Fitting a nanobody to a helical site on a Bacteroidota RNA-binding protein

The chemical problem at this site is that grease and charge sit side by side. Our target, an RNA-binding protein from Bacteroidota, offers a mostly helical surface where leucines and methionines lie among lysines and glutamates. A binder has to cover the former without leaving the latter short of water or partners.

Here is the target: MRRSKGQPIGEVIKELLKNYDITSKFNEAHIITSWDKLMGPSVTKYTVKIEVEKRILFVKLSNAALKQELSYARQKIKKMLNDEVGEEVLLDVRIY

And here is our starting nanobody: EVQLVESGGGLVQAGGSLRLSCVASGITVSDSFLAWYRQPPGNERDWVATILPSLIFFADSVKGRFTVSRDNAKNTLYLQMNSLEPEDTATYYCWDLENKIWGQGTLVTVSS

Every structure and outcome I describe is a computed estimate, and none has been measured. Residues are numbered sequentially along each chain, not by an antibody scheme. Each trial mutates the best design so far, which I call the reference.

Trial 1. We begin with p.Ser54Arg in the binder's CDR2, where serine hydrogen-bonds to target Glu69 through both backbone and side chain. If this mutation is engineered into the binder, the target is predicted to find it a tighter partner. Arginine keeps the backbone bond, adds a salt bridge to Glu69, and lies against Glu69 and Tyr72 of the target. Charge pairing and reach probably both help. This becomes the reference.

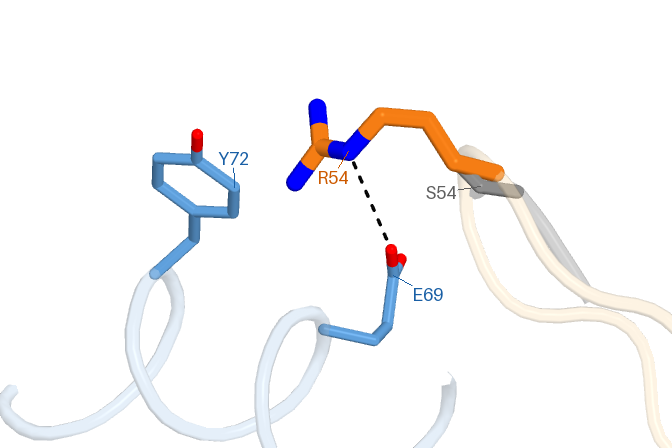
Here is p.Ser54Arg by target Glu69 and Tyr72, with the old side chain gray, the new one orange and target residues blue. The close-ups each come from a single predicted structure, whose polar contacts are dashed; the text follows the consensus of the predictions, so the two can differ.

Trial 2. Next is p.Leu52Arg, at a CDR2 leucine resting against target Glu69. Where this mutation is made, predicted affinity slips badly. No reliable complex emerges. Despite the nearby acid, the position may be too enclosed for a long, charged side chain.

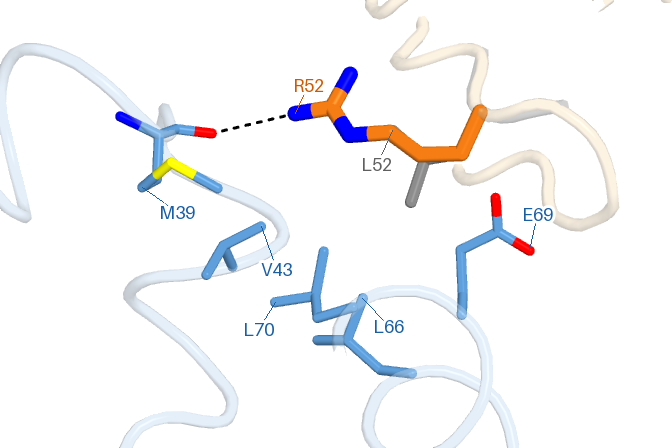
We see p.Leu52Arg with target Met39, Val43, Leu66, Glu69 and Leu70.

Trial 3. With p.Arg54Tyr we replace the arginine touching target Glu69 and Tyr72. Introducing it lowers the binder's predicted affinity. Tyrosine retains the backbone bond and packing at Glu69, but the salt bridge and Tyr72 contact go, which probably explains the loss.

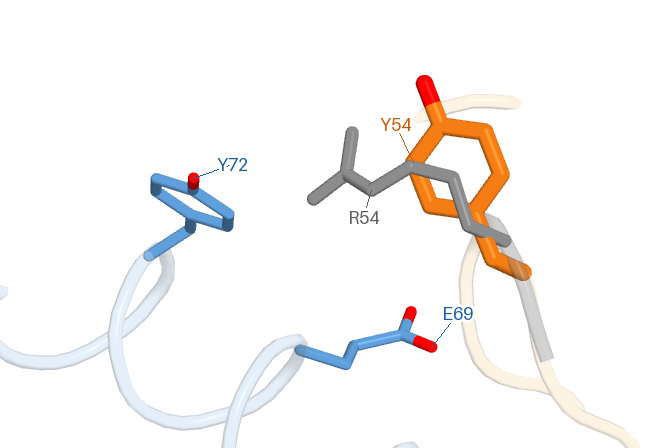
This is p.Arg54Tyr beside target Glu69 and Tyr72.

Trial 4. Now take p.Leu52His + p.Lys100Asn. The leucine touches target Glu69; the CDR3 lysine lies against target Leu38 and forms a salt bridge with Glu84. With this pair, predicted affinity falls sharply. The binder has no dependable placement, and I cannot separate the added polarity at 52 from the lost charge at 100.

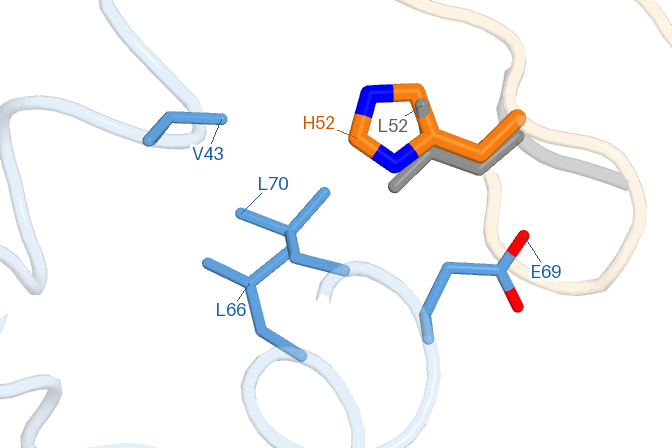
Here p.Leu52His appears with target Val43, Leu66, Glu69 and Leu70.

Trial 5. In p.Leu52Glu, an acid replaces the leucine beside target Glu69. If it is engineered in, the target is expected to find the binder a much looser partner. Again the docking is uncertain. Repulsion from Glu69 could contribute, but since both charges fare badly, the common cause is more likely the loss of a nonpolar fit.

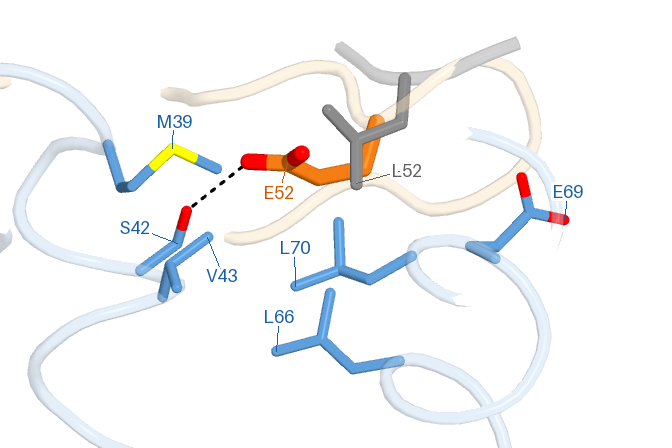
We see p.Leu52Glu with target Met39, Ser42, Val43, Leu66, Glu69 and Leu70.

Trial 6. In CDR3, p.Leu97Gly removes a side chain that sits on target Met39. Where it is made, computed affinity slips. Glycine only grazes target Leu38 and Met80, presumably leaving the methionine at 39 uncovered and the loop more flexible.

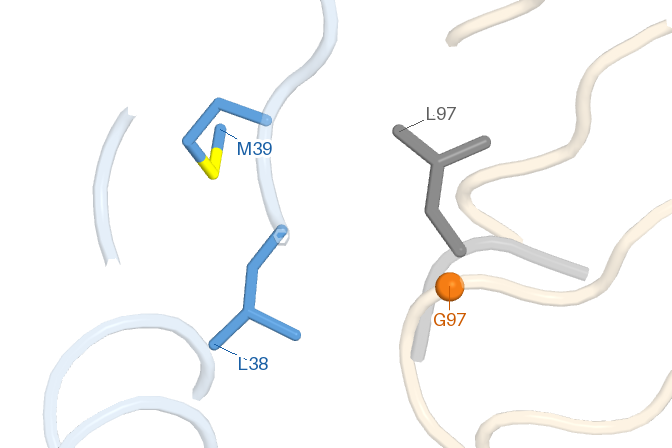
This is p.Leu97Gly near target Leu38 and Met39.

Trial 7. The mutation p.Thr50Ser takes a methyl group from the CDR2 residue hydrogen-bonded to target Ser42. Introducing it lowers predicted affinity. The hydrogen bond survives, though binder Phe33 loses touch with target Lys76. Perhaps the methyl helps seat the binder; the contacts do not settle it.

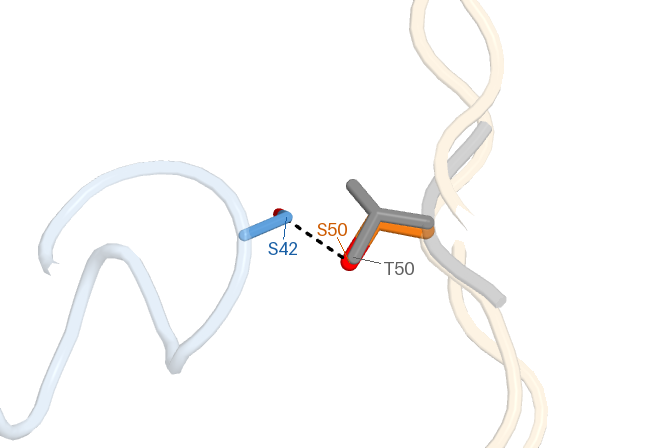
Here is p.Thr50Ser next to target Ser42.

Trial 8. With p.Leu55Phe we enlarge a CDR2 residue nestled against target Ala65 and Leu66. Predicted affinity falls steeply, and no convincing arrangement is found. Both side chains are hydrophobic, so I suspect the rigid ring is the wrong size or shape.

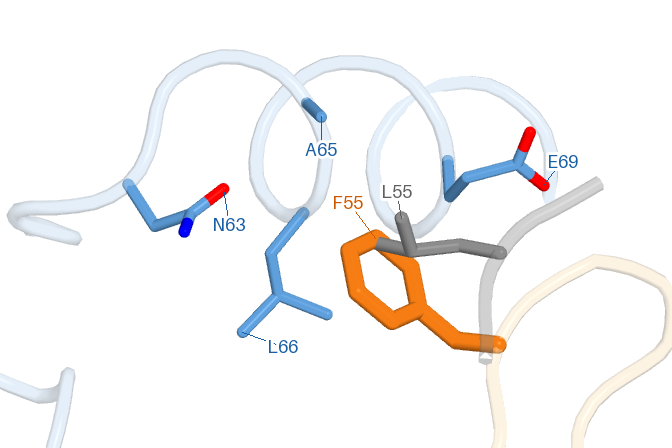
We see p.Leu55Phe with target Asn63, Ala65, Leu66 and Glu69.

Trial 9. Consider p.Asp31Glu + p.Lys100Arg. The CDR1 aspartate makes a backbone hydrogen bond to target Lys76, and the lysine meets target Leu38 and Glu84. If both are engineered in, the target is predicted to find an essentially unchanged partner. Those contacts all persist, as we might expect when charges are conserved. We keep the existing reference.

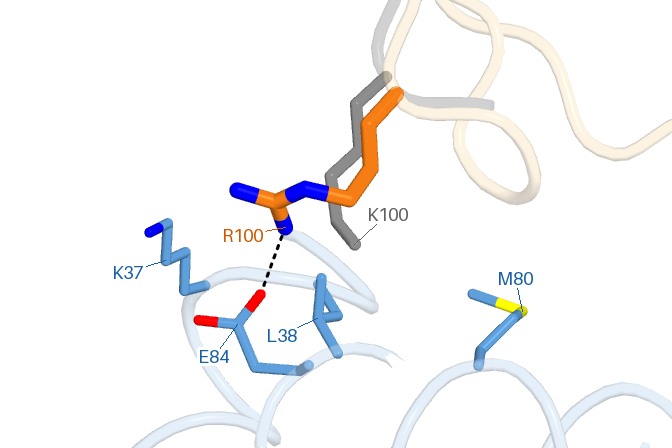
This is p.Lys100Arg with target Lys37, Leu38, Met80 and Glu84.

Trial 10. Next, p.Phe57Leu replaces a CDR2 ring spanning target Ser42, Tyr46 and Leu66. Where it is made, predicted affinity is roughly preserved. Leucine reaches only Ser42, suggesting that the ring's other contacts add little. The reference retains phenylalanine.

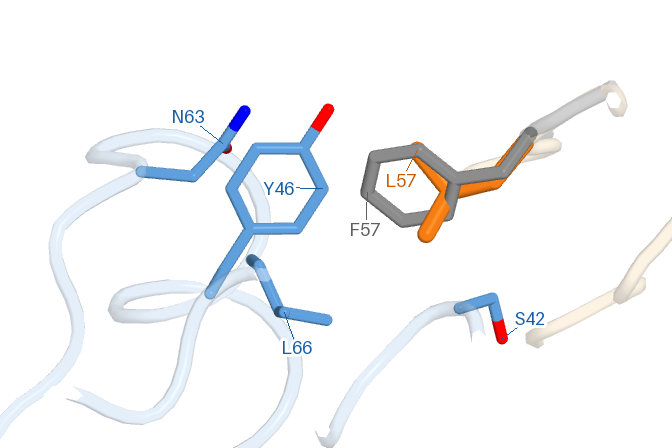
Here p.Phe57Leu appears with target Ser42, Tyr46, Asn63 and Leu66.

Trial 11. With p.Leu97Tyr we return to the leucine on target Met39. Introducing it raises predicted affinity. Tyrosine holds Met39 and extends to the target's loop residue Gly40. A flat ring can lie close to glycine, and more coverage here would also fit the loss in trial 6. This becomes the reference.

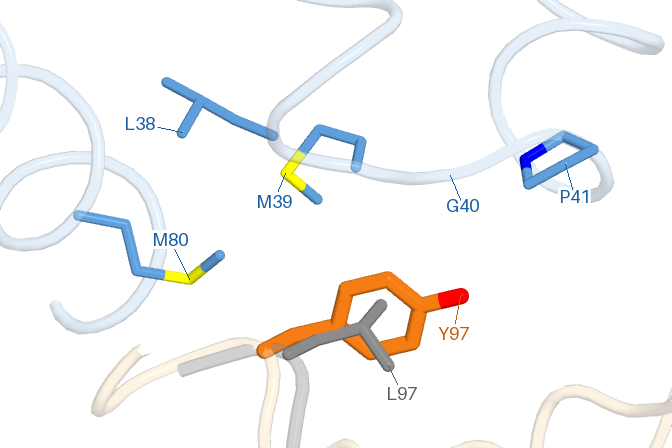
We see p.Leu97Tyr with target Leu38, Met39, Gly40, Pro41 and Met80.

Trial 12. In p.Pro53Tyr + p.Arg54Met, both original CDR2 residues touch target Glu69, and the arginine also reaches Tyr72. With this pair, computed affinity falls a long way. Tyrosine adds target Ala73, but methionine scarcely meets Glu69. Binder Thr50 and Leu52 gain packing, while Phe33 leaves target Leu70, Ala73 and Lys76. The missing salt bridge is a plausible culprit, though neither mutation is tested alone.

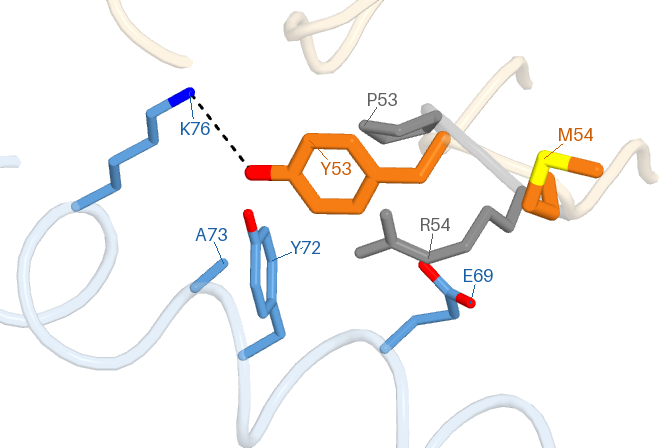
This is p.Pro53Tyr + p.Arg54Met with target Glu69, Tyr72, Ala73 and Lys76.

Trial 13. Now p.Arg54Tyr + p.Lys100Ser replaces the binder's salt-bridge partners for target Glu69 and Glu84. If both are engineered in, the target is expected to find a far looser partner. The model cannot place the binder with confidence, perhaps because two electrostatic anchors go at once.

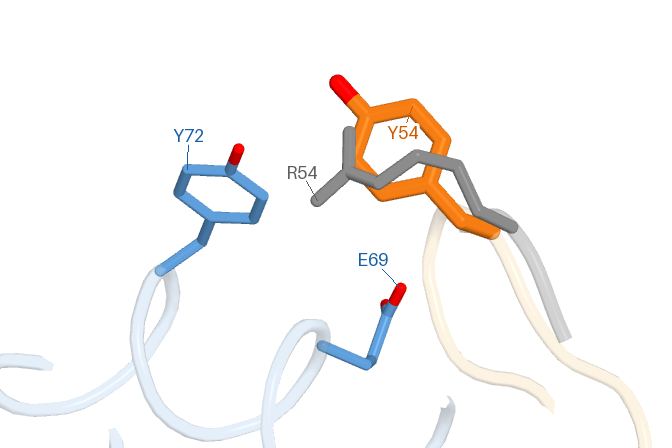
Here is p.Arg54Tyr near target Glu69 and Tyr72.

Trial 14. We take p.Arg54Tyr alone, again replacing the arginine at target Glu69 and Tyr72, now with binder Tyr97 present. Where it is made, predicted affinity slips. Only the backbone bond and packing at Glu69 remain. The drop is smaller than in trial 13, suggesting that Lys100 makes its own contribution.

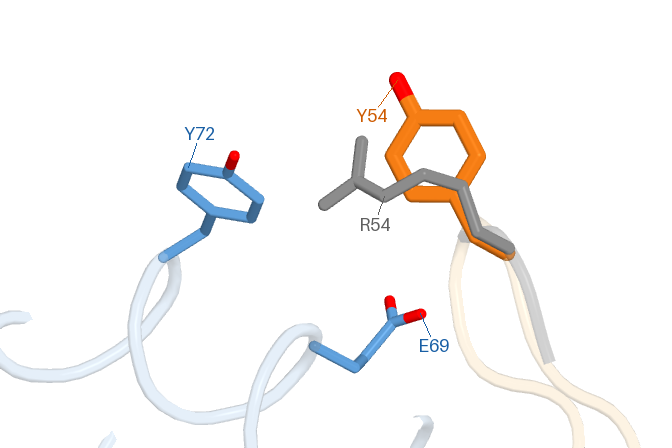
We see p.Arg54Tyr with target Glu69 and Tyr72.

Trial 15. The mutation p.Thr50Val swaps the hydroxyl facing target Ser42 for a methyl. Introducing it greatly lowers predicted affinity, leaving no trustworthy binding mode. Valine is shaped like threonine, so the lost hydrogen bond is the likely cause. Together with trial 7, this suggests that both of threonine's branches matter.

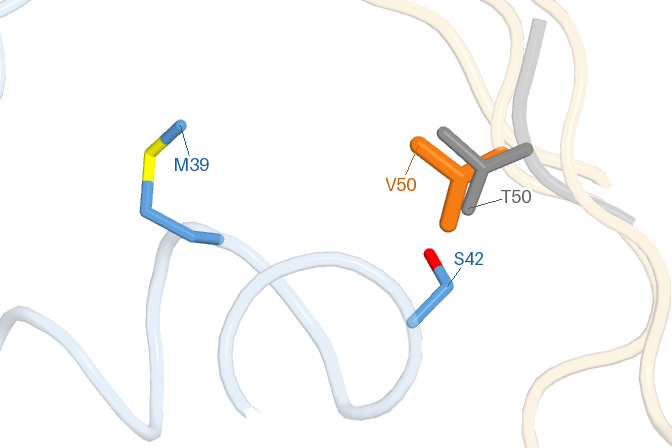
This is p.Thr50Val beside target Met39 and Ser42.

Trial 16. Next comes p.Pro53Phe + p.Lys100Arg, where proline touches target Glu69 and lysine meets target Leu38 and Glu84. With this pair, predicted affinity rises. Arginine keeps the lysine's contacts, while phenylalanine spreads across target Glu69, Ala73 and Lys76. Binder Phe33 gives up target Leu70, Ala73 and Lys76, but Leu52 gains Leu66 and Leu70, and Thr50 settles against Ser42. Trial 12 shows a similar shift, so a ring at 53 may help only when Arg54 stays, though I cannot divide the credit between these two mutations. Both enter the reference.

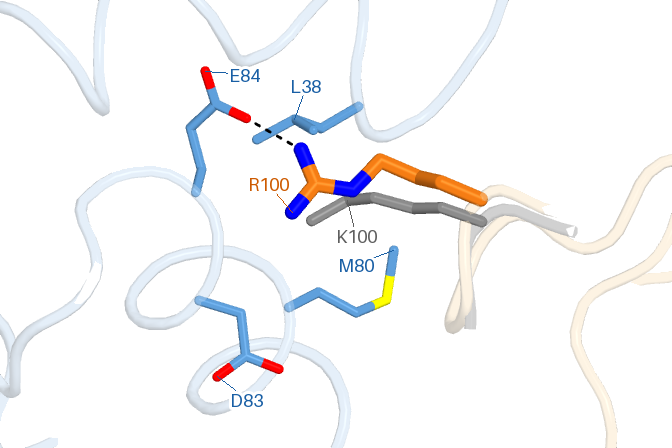
Here p.Lys100Arg appears with target Leu38, Met80, Asp83 and Glu84.

Trial 17. In p.Phe33Leu + p.Tyr97Leu, we replace two rings that touch target Met39; Phe33 also meets Met80, and Tyr97 meets Gly40. If both are engineered in, the target is predicted to find a much looser partner. No credible complex results. Thinner cover over the methionines could explain it, but the share due to position 33 is unknown.

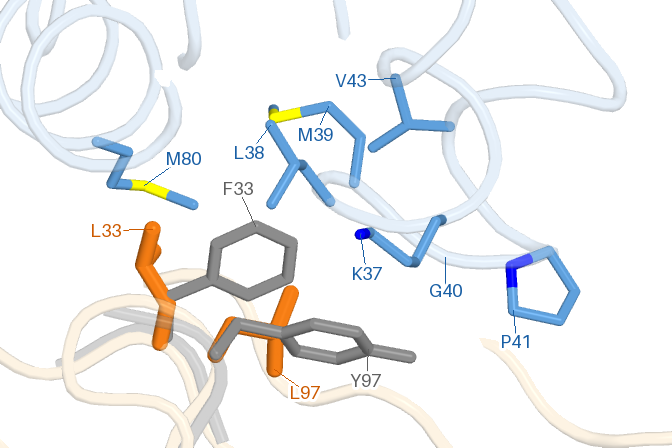
We see p.Phe33Leu + p.Tyr97Leu laid onto the reference's pose, with target Lys37, Leu38, Met39, Gly40, Pro41, Val43 and Met80.

Trial 18. With p.Glu98Asp we shorten a CDR3 acid that pairs with target Lys76 and leans on Met80. Where it is made, computed affinity drops heavily, and the binder's position becomes doubtful. The charge is the same, so reach is probably what matters.

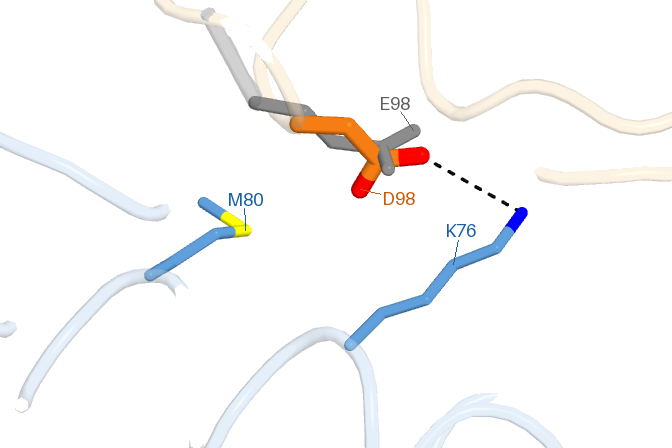
This is p.Glu98Asp with target Lys76 and Met80.

Trial 19. Take p.Phe33Trp + p.Phe53Pro. The first ring touches target Met39 and Met80, the second Glu69, Ala73 and Lys76. Introducing the pair keeps predicted affinity about level. Tryptophan holds both methionines and adds target Leu70, Ala73, Lys76 and Ile77, while proline just brushes Glu69. Binder Asp31 loses its salt bridge to Lys76, and Leu52 loses Leu66 and Leu70. Gains and losses seem to cancel, and the reference stands.

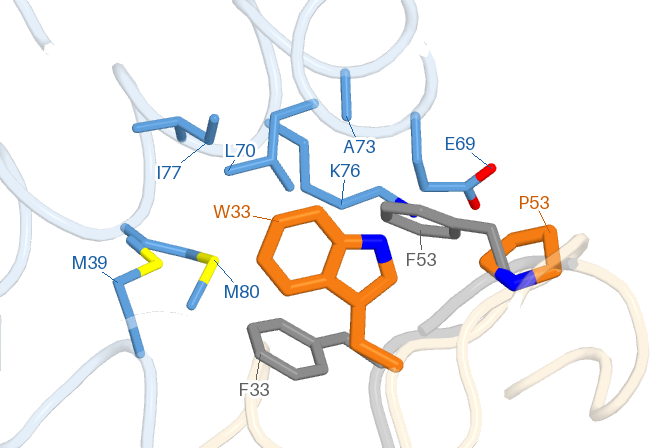
Here is p.Phe33Trp + p.Phe53Pro with target Met39, Glu69, Leu70, Ala73, Lys76, Ile77 and Met80.

The best design, then, comes from trial 16 and carries p.Pro53Phe + p.Ser54Arg + p.Leu97Tyr + p.Lys100Arg. Its interface is modelled with confidence, and it is predicted to bind far better than the start.

Its sequence is: EVQLVESGGGLVQAGGSLRLSCVASGITVSDSFLAWYRQPPGNERDWVATILFRLIFFADSVKGRFTVSRDNAKNTLYLQMNSLEPEDTATYYCWDYENRIWGQGTLVTVSS

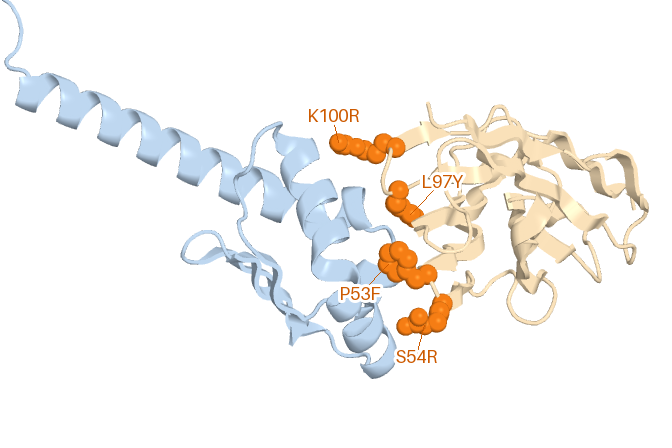
This is the whole final complex, with the target pale blue, the binder pale orange, and side chains that differ from the start as orange spheres.

So what does this target want? The predictions favor a hydrophobic center held by well-placed charges. On the binder, that means arginine at 54 for target Glu69, full-length glutamate at 98 for Lys76, and lysine or arginine at 100 for Glu84. They favor leucines at 52 and 55 against the helix carrying target Leu66, threonine at 50 for Ser42, and tyrosine at 97 over Met39 and Gly40. Aromatic bulk at 33 and 53 covers target Met80 and Ala73, apparently with some freedom in which position reaches Ala73. Position 57 tolerates leucine.

The predictions argue against charge at 52, phenylalanine at 55, glycine at 97, a shorter acid at 98, losing either branch of Thr50, and giving up the positive charge at 54 or, probably, at 100.